Variants of a minibinder against a MerR-type helix-turn-helix domain

Let us begin with the surface that the binder covers. It belongs to an HTH merR-type domain-containing protein from Pseudomonadota, and it is mostly helical, with tyrosine, valine and leucine side chains lying among polar and positively charged ones.

Here is the target: MKISELATKSQINAKTIRYYEQVGLISAPQRASNGYRHYQPGDVDTLIFIRRCRELNIPLDDIKRLVEVQADPNASCAVVDKIIAEQLAQVQRAQRELALLEQSLQTLASCSGEQVDQCTILHKLKAREGAEI

And here is our starting binder, 66 residues long: SARKRRLRRDARRMLRRNAQYYAGYFTSGDDAATIAAARRLLRAGKISRDEFAGFLYFMFHPDDDD

Every structure and outcome here is computed, and none is confirmed by experiment. Each variant is made from the best binder so far, which we call the template, and is compared with it.

1. The p.Ala23Gly variant of the binder is predicted to lose a great deal of affinity. Ala23, in helix 1, rests against target Leu60, and with glycine the binder cannot be placed reliably. Losing the methyl group probably costs both hydrophobic contact and helix stability.

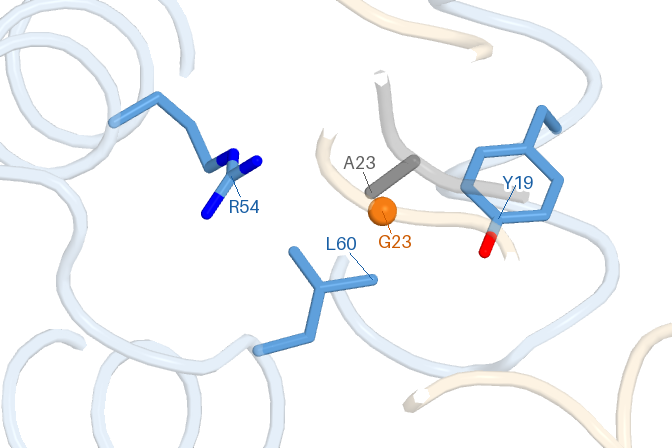
Here is p.Ala23Gly, with the old side chain gray, the new one orange, and target Tyr19, Arg54 and Leu60 blue. Dashes in these pictures mark polar contacts in a single prediction; the description keeps to bonds found in a majority of the models.

2. Next, p.Gly29Asn seems to diminish predicted affinity sharply. Gly29 sits in a binder loop and only grazes target Asn13, yet the variant yields no dependable complex. The contacts do not explain this; perhaps the loop needs a backbone shape that glycine adopts more easily.

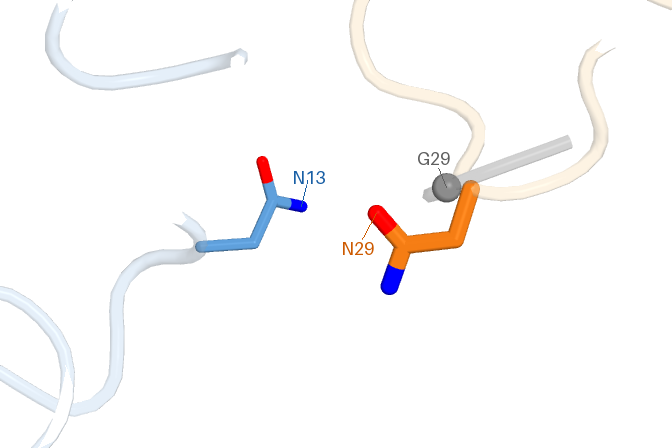
We see p.Gly29Asn laid onto the template's pose, beside target Asn13.

3. If p.Phe58His with p.Asp65Glu is tested, it should come out far behind the template. Phe58, in binder helix 3, lies against target Arg18, Tyr19 and Gln22, while Asp65, in the tail, merely brushes target Arg18, Arg31 and Arg37. The variant's placement is uncertain. I suspect the smaller, more polar histidine, but the two effects cannot be separated.

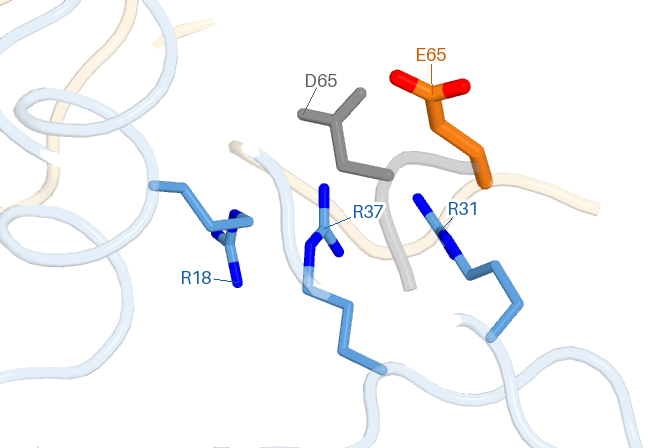
This is p.Asp65Glu overlaid on the template's pose, with target Arg18, Arg31 and Arg37.

4. Relative to the template, combining p.Ala2Lys, p.Ala19Pro, p.Ala23Phe and p.Thr27Glu is predicted to favor complex formation. All four lie in helix 1. Where Ala23 meets only target Leu60, Phe23 also reaches target Tyr19, Tyr20, Leu25, Arg54 and Ile63. Thr27 hardly engages, whereas Glu27 forms a hydrogen bond with target Tyr20 and a salt bridge with target Arg54. Pro19 adds contact with target Leu60, and Lys2 has no lasting partner. Fuller packing and charge pairing plausibly help, though no substitution is isolated. This becomes our template.

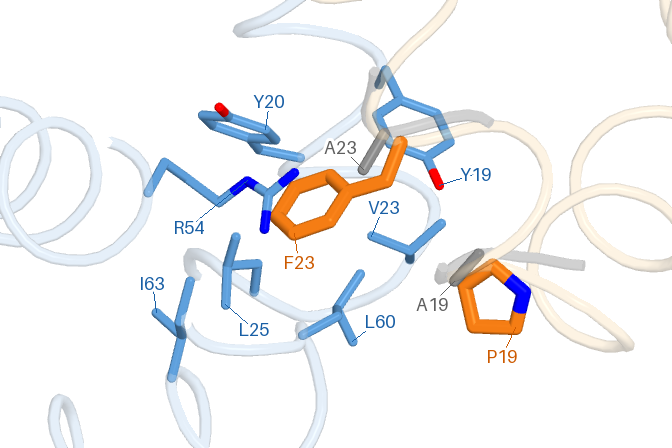
Here p.Ala23Phe and p.Ala19Pro appear among target Tyr19, Tyr20, Val23, Arg54 and Leu60.

5. Grafting p.Phe58Tyr and p.Asp64Glu onto the template greatly loosens its predicted grip. Binder Tyr58 hydrogen-bonds to the backbone of target Arg18 and Tyr19 but gives up the packing against that tyrosine. In the tail, Glu64 loses the aspartate's contact with target Tyr36 and its salt bridge and hydrogen bond to target Arg37. Either loss could matter, conservative as the substitutions look.

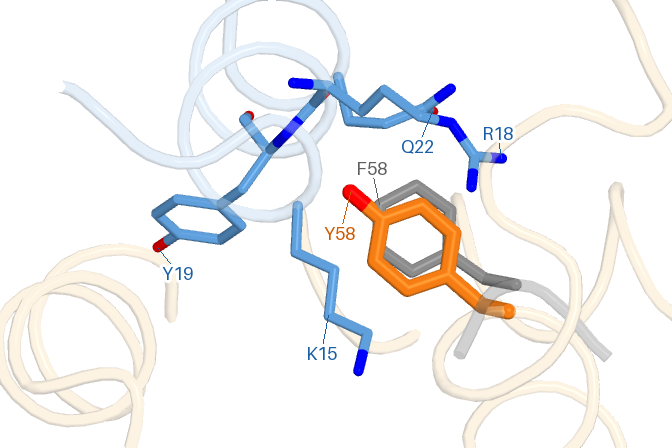
We see p.Phe58Tyr with target Lys15, Arg18, Tyr19 and Gln22.

6. Now come p.Asp63Glu, p.Asp64Glu, p.Asp65Ile and p.Asp66Thr together; modelled binding drops steeply. In the template's tail, Asp63 is barely involved, Asp64 pairs with target Arg37, Asp65 touches target Ile3, and Asp66 hydrogen-bonds to target Ser4. No trustworthy arrangement emerges for the variant, possibly because a reshaped, less acidic tail suits this basic region poorly.

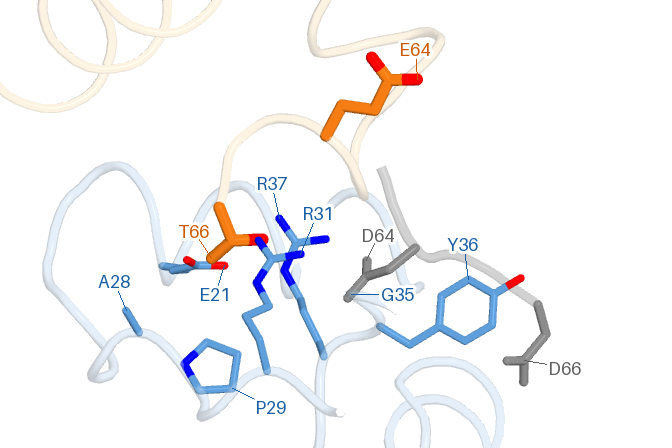
Here p.Asp66Thr and p.Asp64Glu are laid onto the template's pose, near target Arg31, Tyr36 and Arg37.

7. The p.Glu27Met variant loses predicted affinity. Methionine still lies against target Tyr20 and Arg54, but offers neither the hydrogen bond nor the salt bridge. Nearby, binder Phe23 trades contact with target Leu25 for a backbone hydrogen bond to target Tyr19. Packing alone apparently cannot replace the carboxylate.

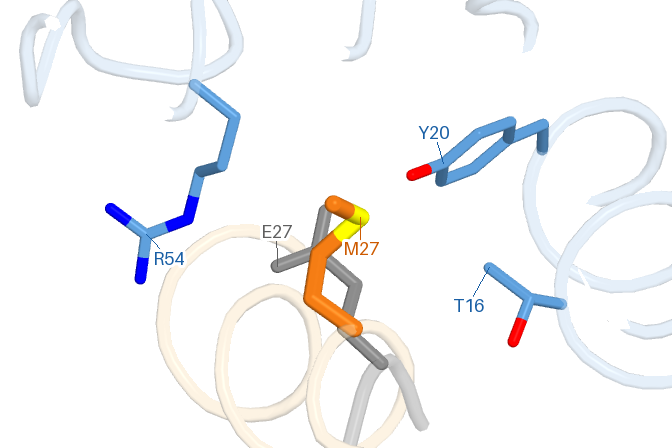
This is p.Glu27Met beside target Thr16, Tyr20 and Arg54.

8. Together, p.Gln20Tyr and p.Met59Val seem to diminish computed affinity severely. Gln20, in binder helix 1, touches target Pro59 and hydrogen-bonds to the backbone of target Leu60; Met59, in helix 3, leans on target Lys15. The variant has no convincing docked position. A bulky ring may not fit, or the short, branched valine may suit its helix poorly.

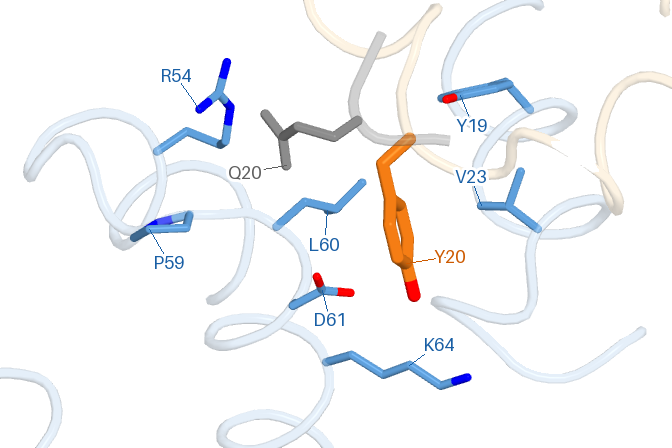
We see p.Gln20Tyr near target Pro59, Leu60 and Asp61.

9. If p.Pro19Ala with p.Tyr22Leu is tested, it should come out ahead of the template. Binder Ala19 gives up contact with target Leu60, and Leu22 rests on target Tyr19 as the tyrosine does. In the tail, Asp65 gains packing against target Arg37 while Asp64 leaves target Tyr36. These shifts explain little; removing a proline may relieve strain in helix 1, although leucine could contribute too. We carry both forward.

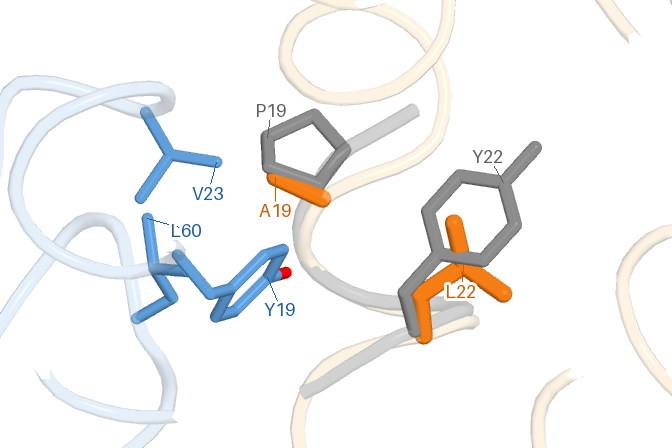
Here are p.Pro19Ala and p.Tyr22Leu with target Tyr19, Val23 and Leu60.

10. Relative to the template, p.Phe58Val is predicted to disfavor complex formation strongly. The binder no longer settles clearly on the target. This time position 58 changes alone, and valine is probably too small to span target Arg18, Tyr19 and Gln22 as the ring does.

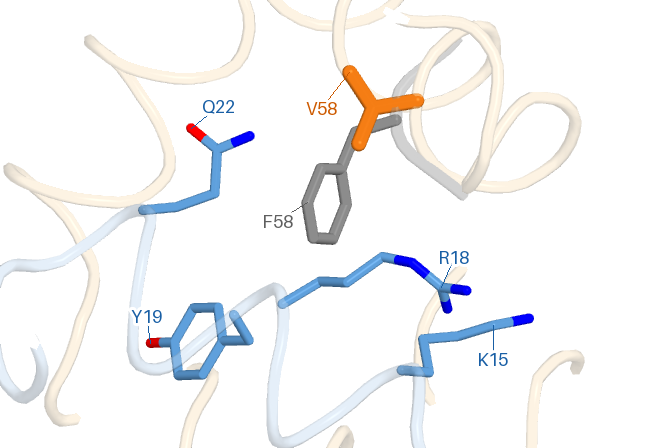
This is p.Phe58Val beside target Lys15, Arg18, Tyr19 and Gln22.

11. Grafting p.Phe26Gln, p.Asp31Trp, p.Pro62Trp and p.Asp65Leu onto the template is expected to loosen its grip drastically. In the template, Phe26 covers target Lys15 and Tyr19, and Pro62 sits against target Arg18. Salt bridges join Asp31 to target Lys15, and Asp65 to target Arg18 and Arg37. The variant gives no reliable complex, and lost charge, lost packing or added bulk could each be responsible.

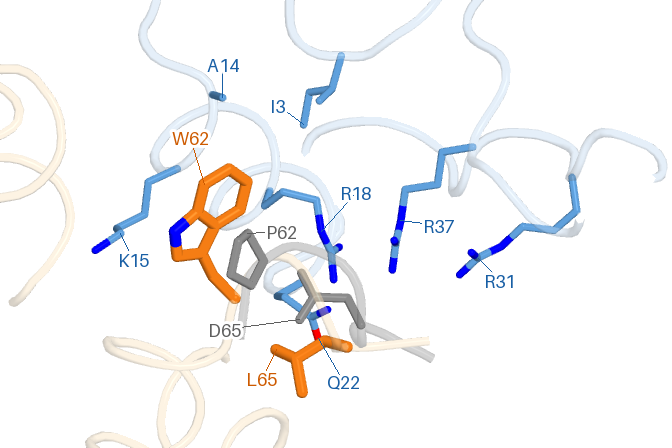
We see p.Asp65Leu and p.Pro62Trp near target Arg18, Arg31 and Arg37.

12. Now comes p.Arg16Tyr; modelled binding rises. Arg16, in binder helix 1, contacts target Gln22 and Val23. Tyrosine lets go of the former, keeps the latter, reaches target Leu60 and hydrogen-bonds to target Asp61. A ring tipped with a hydroxyl seems well suited to a hydrophobic patch with an acidic edge. Neighboring contacts shift too, with binder Gln20 moving its hydrogen bond to target Asn57. Tyr16 joins the template.

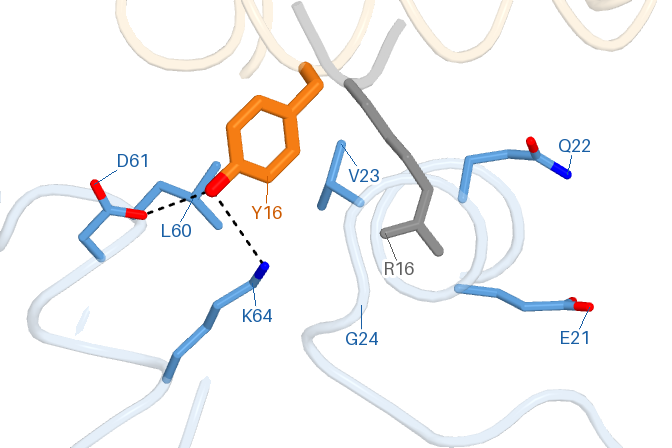
Here is p.Arg16Tyr among target Gln22, Val23, Leu60 and Asp61.

13. The variant with p.Leu22Phe and p.Glu27Ala is predicted to lose affinity. Binder Phe22 still meets target Tyr19, but Ala27 only touches target Arg54, without the salt bridge or the hydrogen bond to target Tyr20. Binder Tyr16 also loses target Leu60 and Asp61. The missing carboxylate echoes the methionine result, though Phe22 may share responsibility.

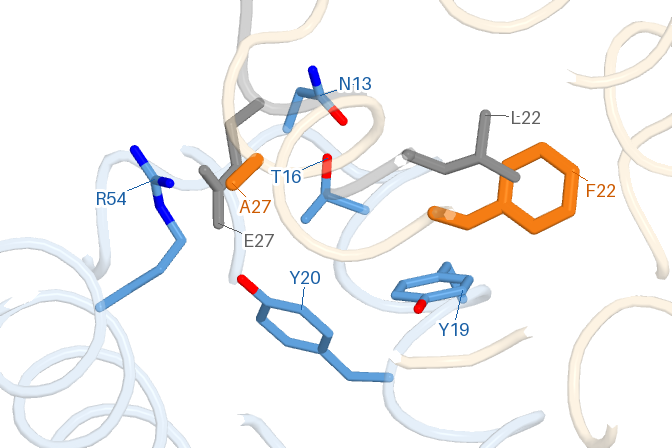
These are p.Glu27Ala and p.Leu22Phe with target Tyr19, Tyr20 and Arg54.

14. On its own, p.Asp31Tyr seems to diminish predicted affinity. This helix 2 residue exchanges its salt bridge to target Lys15 for packing against that lysine and a hydrogen bond to target Asn13. Binder Asp65 also sheds some contacts. I infer that the charge pair is worth more than its replacements.

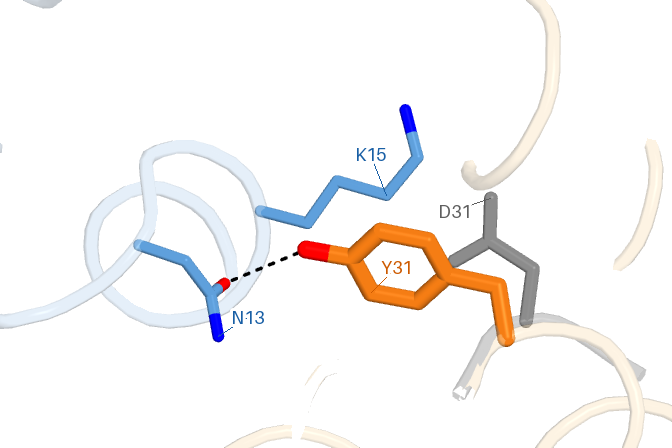
We see p.Asp31Tyr beside target Asn13 and Lys15.

15. If p.Leu15Glu, p.Phe26Leu, p.Gly29Asp and p.Phe58His are tested together, they should come out far behind the template. Binder Leu15, Phe26 and Phe58 all press against target Tyr19, and each becomes smaller or more polar, while the loop loses its glycine. With no credible bound structure, we cannot apportion the effect.

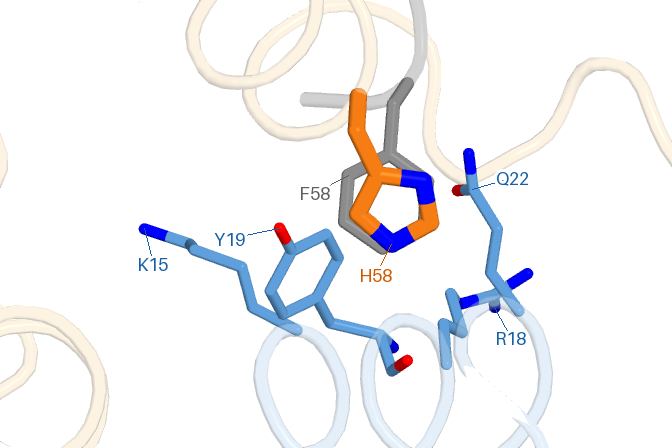
Here is p.Phe58His with target Lys15, Arg18, Tyr19 and Gln22.

16. Relative to the template, p.Glu27Gln is computed to disfavor complex formation. Glutamine loses the contacts with target Tyr20 and Arg54, making only a backbone hydrogen bond to target Asn13. Because it is about the size of glutamate but neutral, the comparison points to charge.

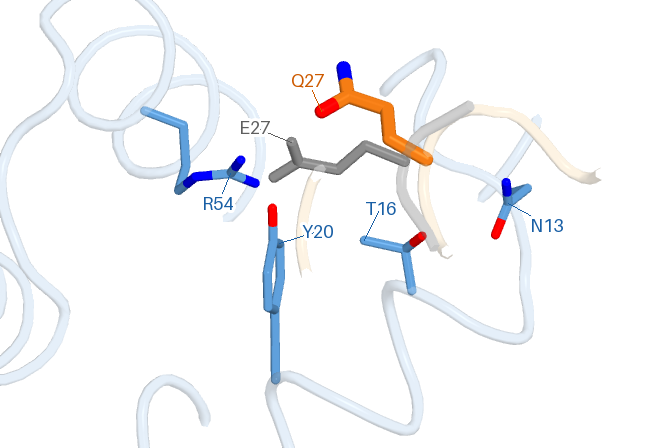
This is p.Glu27Gln near target Asn13, Thr16, Tyr20 and Arg54.

The best design overall is therefore variant 12, which ranks far above the start and has a confidently predicted interface. It carries p.Ala2Lys, p.Arg16Tyr, p.Tyr22Leu, p.Ala23Phe and p.Thr27Glu, with position 19 back at alanine.

Here is its sequence: SKRKRRLRRDARRMLYRNAQYLFGYFESGDDAATIAAARRLLRAGKISRDEFAGFLYFMFHPDDDD

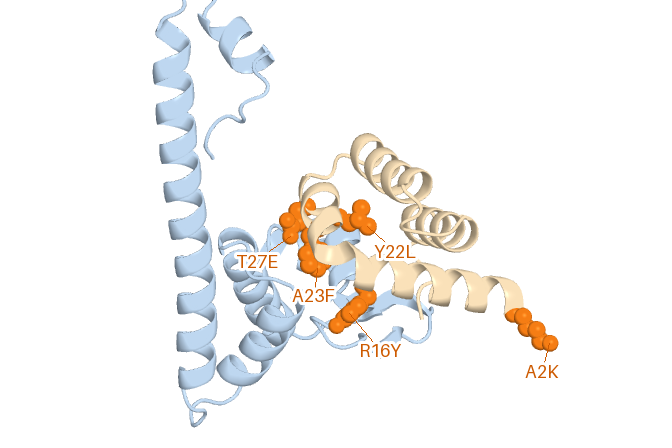
The whole final complex shows the target in pale blue, the binder in pale orange, and side chains that differ from the start as orange spheres.

So what does this target want from a binder? The predictions favor hydrophobic side chains around target Tyr19, supplied by binder Leu15, Leu22, Phe23, Phe26 and Phe58, with Tyr16 reaching across target Val23 and Leu60 to Asp61. They also favor acids facing the target's basic residues: binder Glu27 at target Arg54, binder Asp31 at target Lys15 and, less certainly, an aspartate-rich tail near target Arg37. Single substitutions support binder Tyr16, Glu27, Gly29, Asp31 and Phe58, while the other choices rest on combined changes. What the predictions would have us avoid in the binder is glycine at 23, a neutral residue at 27 or 31, replacing the loop glycine at 29, and a smaller or more polar side chain at 58.